The target was thioredoxin from Spirochaetota: MIQKLNAEQCGQAMKDGEFDAAIRNAAARVAIILTQSWCPQWPMMRSWLEKGAQEAGAEVFFVEYDREAFFEPFMAFKEDTLGNRNVPYVRYYRDGSLVAQSNYLAKDGFVKNFSR

The starting binder was a nanobody, numbered here sequentially along its chain: QVQLVESGGGLVQAGGSLRLSCAASGRTSRLYAMGWFRQAQGKEREFVATIILSDGSTYYTNSVKGRFTISRDDATNTVYLQMNSLKPEDTAIYYCAASRVSFGDYYYFIGPYYYWGQGTQVTVSS

Every structure and outcome described below was predicted by computation, and none was measured.

## Variant 1: G111P

The first mutation put proline in place of the binder's Gly111, a CDR3 residue that only grazed the target's Trp38. The variant ranked far lower than the starting design, which remained the reference. No reliable binding pose emerged. Proline restricts the backbone and removes its amide hydrogen, so the loop may have been unable to adopt the shape it needed.

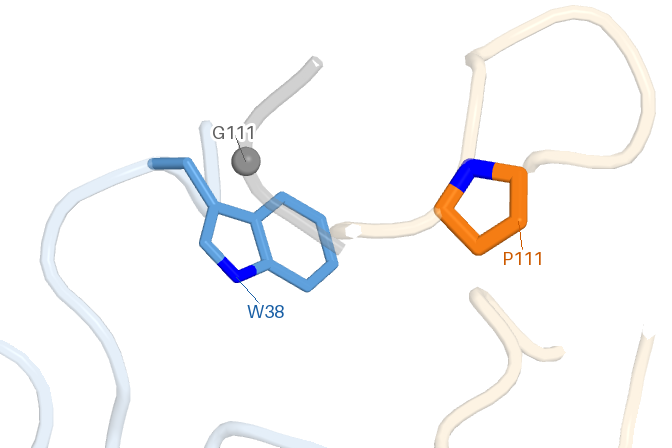
G111P laid onto the earlier design's pose, with the old residue in gray, the new one in orange and the target's Trp38 in blue. Here and below, any dashes link polar atoms that lie close in one sampled model; the description keeps to bonds found in a majority of the models.

## Variant 2: R30N+F109M

In the binder's CDR1, Arg30 formed a salt bridge with target Asp80 and a backbone hydrogen bond to target Arg85, while Phe109 in CDR3 rested against target Pro40. With both replaced, the design ranked far lower and could not be placed on the target with confidence. Losing the charge pair could have hurt, but this variant did not separate the two mutations.

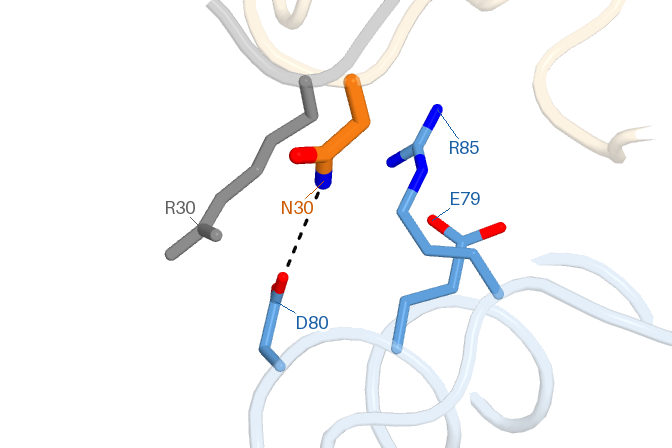
R30N beside the target's Glu79, Asp80 and Arg85.

## Variant 3: F109M

Here F109M came alone, exchanging the binder's aromatic ring on target Pro40 for a flexible thioether. It ranked far below the reference, again without a dependable pose. Aromatic rings stack well on proline, and methionine apparently could not substitute in the otherwise unchanged loop. Since F109M sufficed for a large drop, the effect of R30N remained unknown.

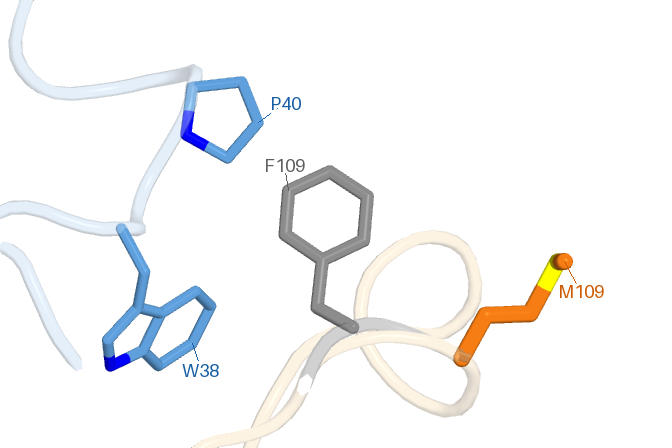
F109M laid onto the earlier design's pose, with the target's Trp38 and Pro40.

## Variant 4: Y114D

The binder's Tyr114, in CDR3, lay against Phe71 and Glu72 on a target helix. Aspartate at this position ranked much lower, and the complex was too uncertain to read. The mutation probably both removed a broad packing surface and brought a negative charge close to that of Glu72.

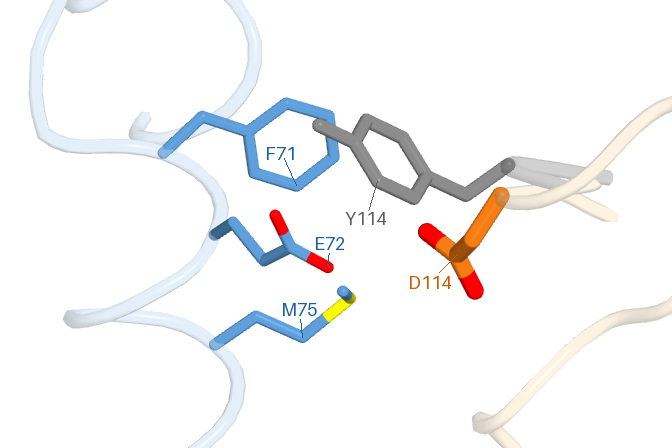
Y114D laid onto the earlier design's pose, with the target's Phe71, Glu72 and Met75.

## Variant 5: F109M+P112A

This pair changed two CDR3 residues of the binder, Phe109 against target Pro40 and Pro112 against target Trp38. The variant ranked higher and became the reference, carrying both mutations forward.

Met109 reached Trp38 as well as Pro40, Ala112 kept the contact with Trp38, and the binder's Gly111 gained a backbone hydrogen bond to that tryptophan. F109M alone had fared badly, so P112A made the difference when methionine was present, perhaps by freeing the backbone to settle around Trp38. Whether it would have helped by itself was not tested.

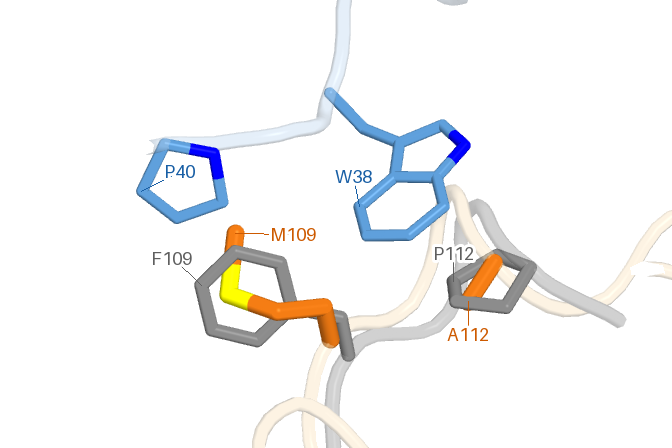
F109M+P112A with the target's Trp38 and Pro40.

## Variant 6: Y115N

Asparagine replaced the binder's Tyr115, which leaned on target Glu72 from the end of CDR3 and hydrogen-bonded to it. The result ranked lower than the new reference. Asn115 made no lasting contact with the target, presumably because it was too short to reach the glutamate. A new hydrogen bond from binder Tyr114 to target Gln36 did not make up the difference.

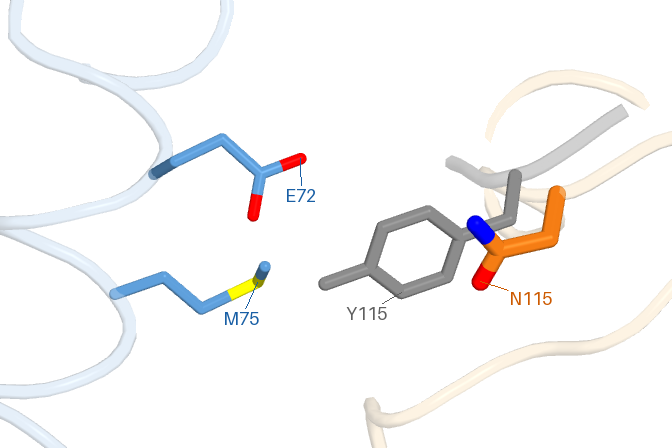
Y115N near the target's Glu72 and Met75.

## Variant 7: G111L

The binder's Gly111, now hydrogen-bonded through its backbone to target Trp38, was changed to leucine. This ranked far lower. Leu111 and the binder's Tyr106 both gained packing against Trp38, but the hydrogen bond disappeared. Together with G111P, this suggested that the loop depended on glycine's small size or backbone freedom.

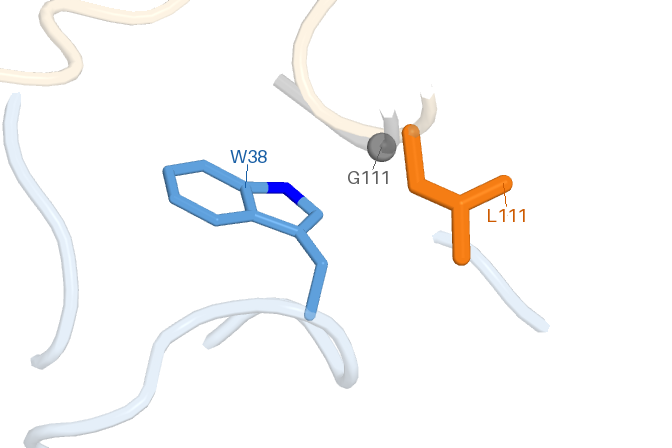
G111L beside the target's Trp38.

## Variant 8: Y106M

Tyr106 in the binder's CDR3 covered the target's helical residues Pro40 and Gln41. Swapping it for methionine left the design ranked far lower. Met106 touched target Trp38, Cys39 and Pro40 but no longer Gln41, and binder Arg30 gained a salt bridge to target Glu79. A flat ring across Pro40 and Gln41 may have been worth more than these new contacts.

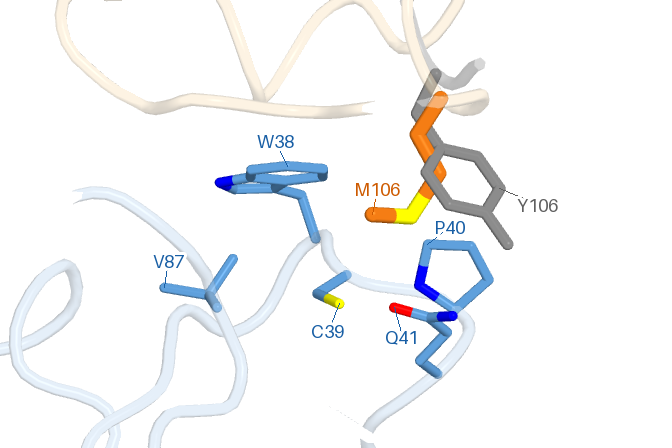
Y106M with the target's Trp38, Cys39, Pro40, Gln41 and Val87.

## Variant 9: R100G

This mutation removed the side chain of Arg100 in the binder's CDR3, which ran along target Met75 and Glu79 and formed a salt bridge with the latter. The variant ranked lower. Gly100 preserved the backbone hydrogen bond to target Arg85, and binder Arg30 picked up a contact with target Ala76. The cost most likely came from the lost charge pair and packing.

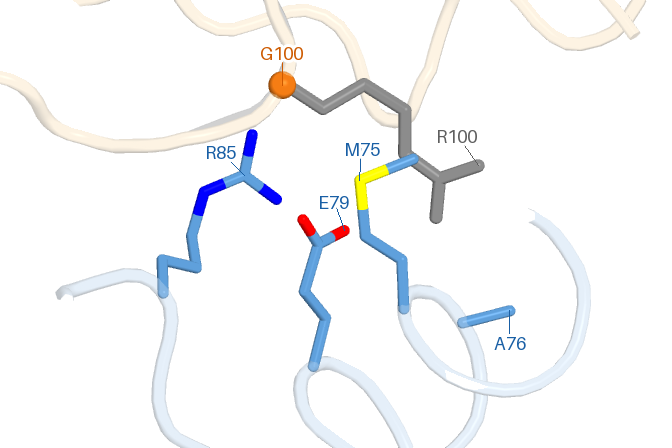
R100G with the target's Met75, Ala76, Glu79 and Arg85.

## Variant 10: F103L

Leucine replaced the binder's Phe103, a CDR3 residue in only glancing contact with target Trp38. The design ranked below the reference, and Leu103 had no consistent partner on the target. The contacts did little to explain this, though the ring may have supported the loop itself.

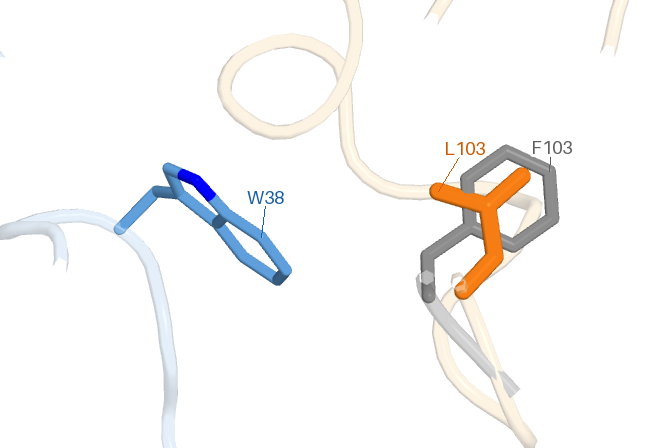
F103L near the target's Trp38.

## Variant 11: A112L+Y114L

Two binder residues became leucine: Ala112, against target Trp38, and Tyr114, against target Phe71 and Glu72. Together the mutations ranked far lower. Both leucines kept those partners and binder Arg30 gained a salt bridge to target Glu79, but binder Val101 came away from Trp38. Crowding at 112 or loss of the ring at 114 could each have been responsible.

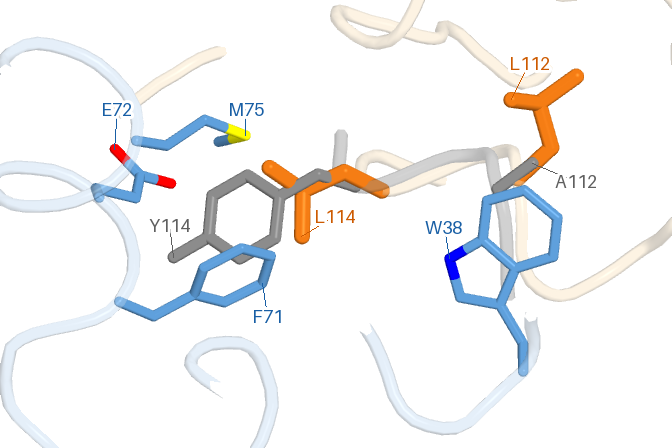
A112L+Y114L with the target's Trp38, Phe71, Glu72 and Met75.

## Variant 12: F103M+G111D

Both mutated binder residues sat by target Trp38, with Phe103 brushing it and Gly111 making the backbone hydrogen bond. This combination ranked much lower than the reference. Met103 stayed peripheral, while Asp111 lay against Trp38 without the hydrogen bond. Binder Val101 lost its Trp38 contact, and binder Tyr114 gained a hydrogen bond to target Gln36. The drop fitted a need for glycine at 111, although F103M may have contributed.

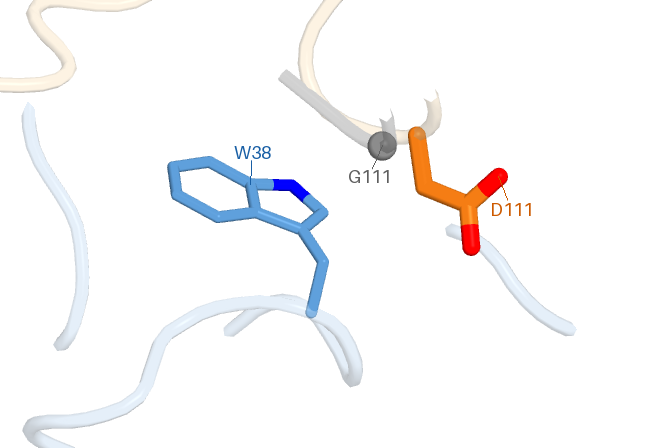
G111D beside the target's Trp38.

## Variant 13: V101S+Y114H

Val101 in the binder's CDR3 nestled among target Trp38, Asn86 and Val87, and Tyr114 lay on target Phe71 and Glu72. With serine and histidine in their places, the variant ranked lower. Both new residues hydrogen-bonded to target Gln36, and His114 contacted target Phe71 and Met75, but the valine's packing was gone. Polar bonds seemed a poor trade for nonpolar burial, though neither mutation was isolated.

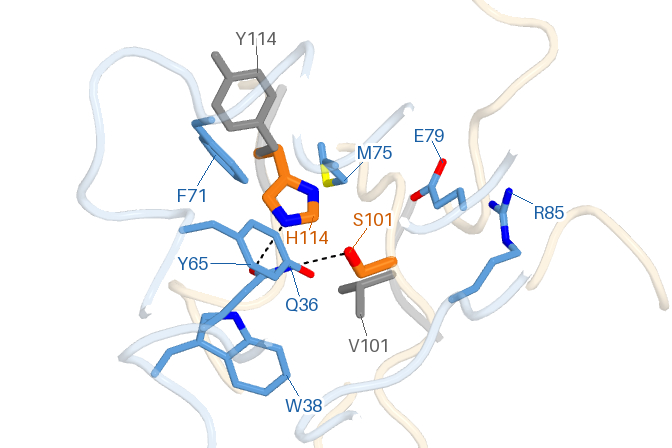
V101S+Y114H with target residues including Gln36, Trp38, Phe71 and Met75.

## Variant 14: Y106W

The binder's Tyr106, over target Pro40 and Gln41, was enlarged to tryptophan. The variant ranked about level with the reference and was not carried forward. Trp106 retained both contacts and extended to target Trp38. In light of Y106M, an aromatic face appeared to matter here, while extra size brought no clear benefit.

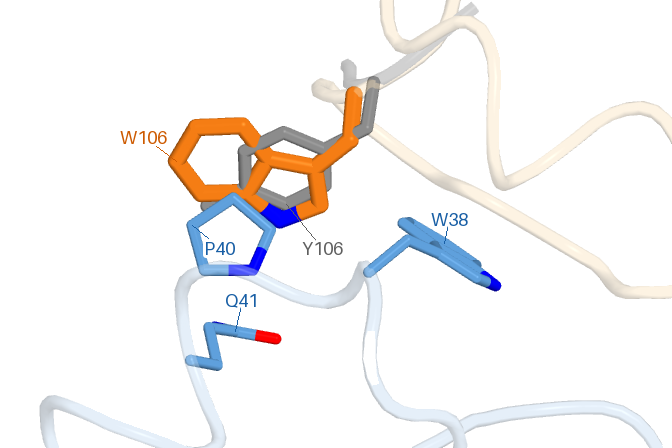
Y106W with the target's Trp38, Pro40 and Gln41.

## Variant 15: V101L

Leucine lengthened the binder's Val101, which contacted target Trp38, Asn86 and Val87. This design ranked higher and took over as the reference.

Leu101 kept the same partners and probably filled the space between them better. Nearby, binder Arg100 gained a salt bridge to target Asp80 while leaving target Met75, and binder Ser102 gained a backbone hydrogen bond to Asn86. Binder Arg30 also came close to the like charge of target Arg85, which was apparently tolerated.

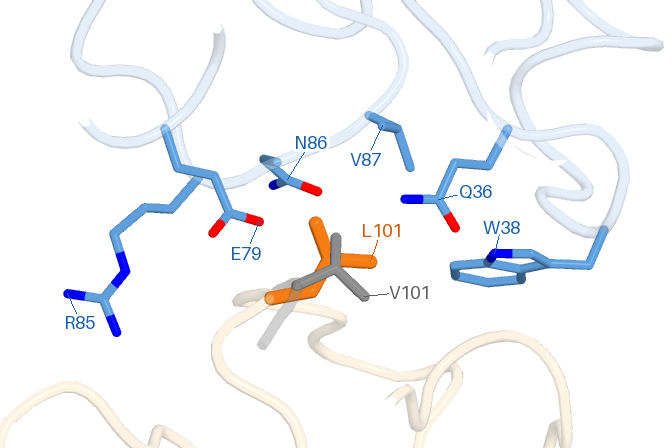
V101L with target residues including Trp38, Arg85, Asn86 and Val87.

## Variant 16: L31F+Y106S

These mutations enlarged the binder's Leu31, a CDR1 residue that just reached target Arg85, and shortened its Tyr106, which now spanned target Trp38, Pro40 and Gln41. The pair ranked far lower. Phe31 remained marginal, and Ser106 held only Trp38. Binder Leu101 lost target Asn86 and Val87, while binder Arg100 gained packing against target Glu79. The missing ring at 106 was the likelier cause, given Y106M, but L31F could not be excluded.

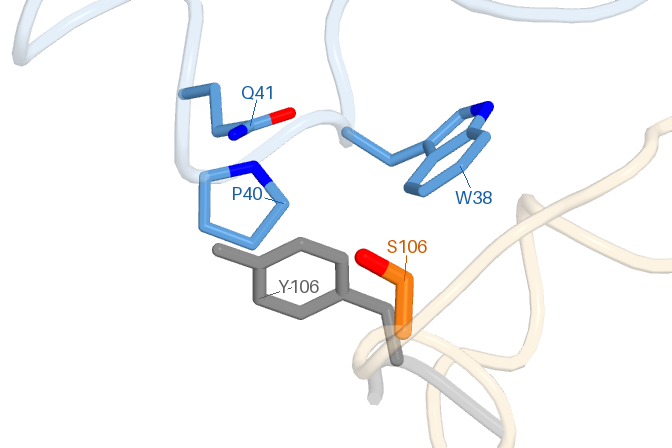
Y106S with the target's Trp38, Pro40 and Gln41.

## Variant 17: S102H

Histidine replaced Ser102 in the binder's CDR3, which paired backbone to backbone with target Arg85 and made a backbone hydrogen bond to target Asn86. The variant ranked higher and became the reference. His102 preserved those bonds and also lay against Arg85, so the gain plausibly came from adding side-chain packing at an existing backbone anchor.

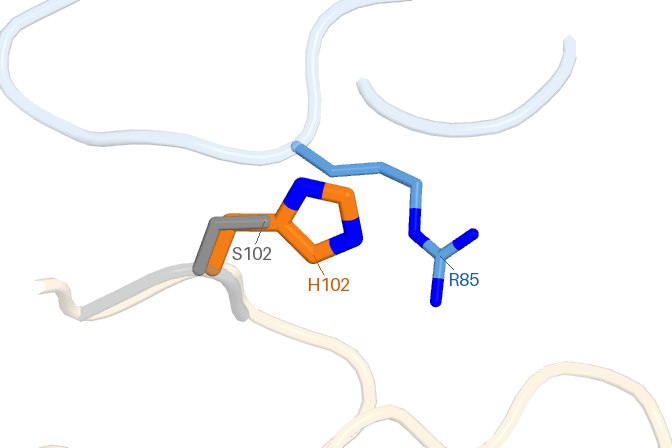
S102H beside the target's Arg85.

## The resulting design

The best design overall carried V101L+S102H+F109M+P112A. It ranked far higher than the starting nanobody, and its interface was predicted with confidence.

Its sequence was: QVQLVESGGGLVQAGGSLRLSCAASGRTSRLYAMGWFRQAQGKEREFVATIILSDGSTYYTNSVKGRFTISRDDATNTVYLQMNSLKPEDTAIYYCAASRLHFGDYYYMIGAYYYWGQGTQVTVSS

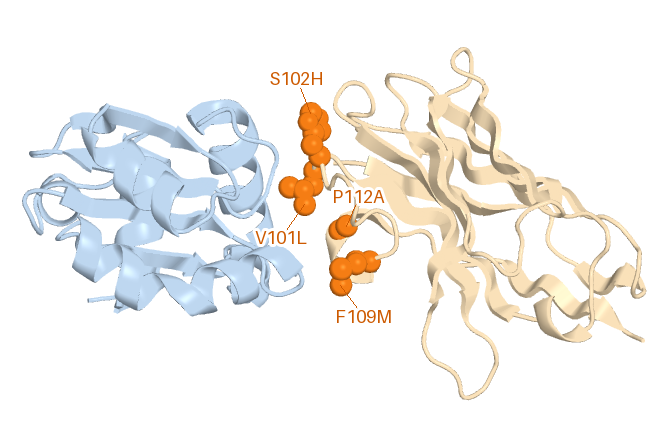
The whole final complex, with the target in pale blue, the binder in pale orange and the side chains that differ from the start as orange spheres.

## What this target wants from a binder

The predictions favored a CDR3 fitted closely around the target's Trp38 and Pro40. On the binder, that meant leucine at 101, an aromatic ring at 106, glycine at 111, and methionine at 109 provided that alanine replaced proline at 112. Phenylalanine was preferred to leucine at 103 despite its slight contact.

Elsewhere, the best-ranked design used binder Arg30 and Arg100 to meet the acidic patch formed by target Glu79 and Asp80. The target's Arg85 and Asn86 loop was held through backbone hydrogen bonds, with binder His102 adding packing. Near the target helix bearing Phe71 and Glu72, the predictions favored keeping the binder's tyrosines at 114 and 115.

The changes to avoid, on this evidence, were replacing the binder's Gly111, removing its rings at 106, 114 or 115, and stripping the side chain from Arg100. Bulk at 112 and a small polar residue at 101 were also suspect, though each was tried only alongside another mutation. Several lower-ranked variants gained new contacts, so an added contact alone was a poor guide to predicted binding: the variants that ranked higher kept the mutated residues' existing partners and built on them.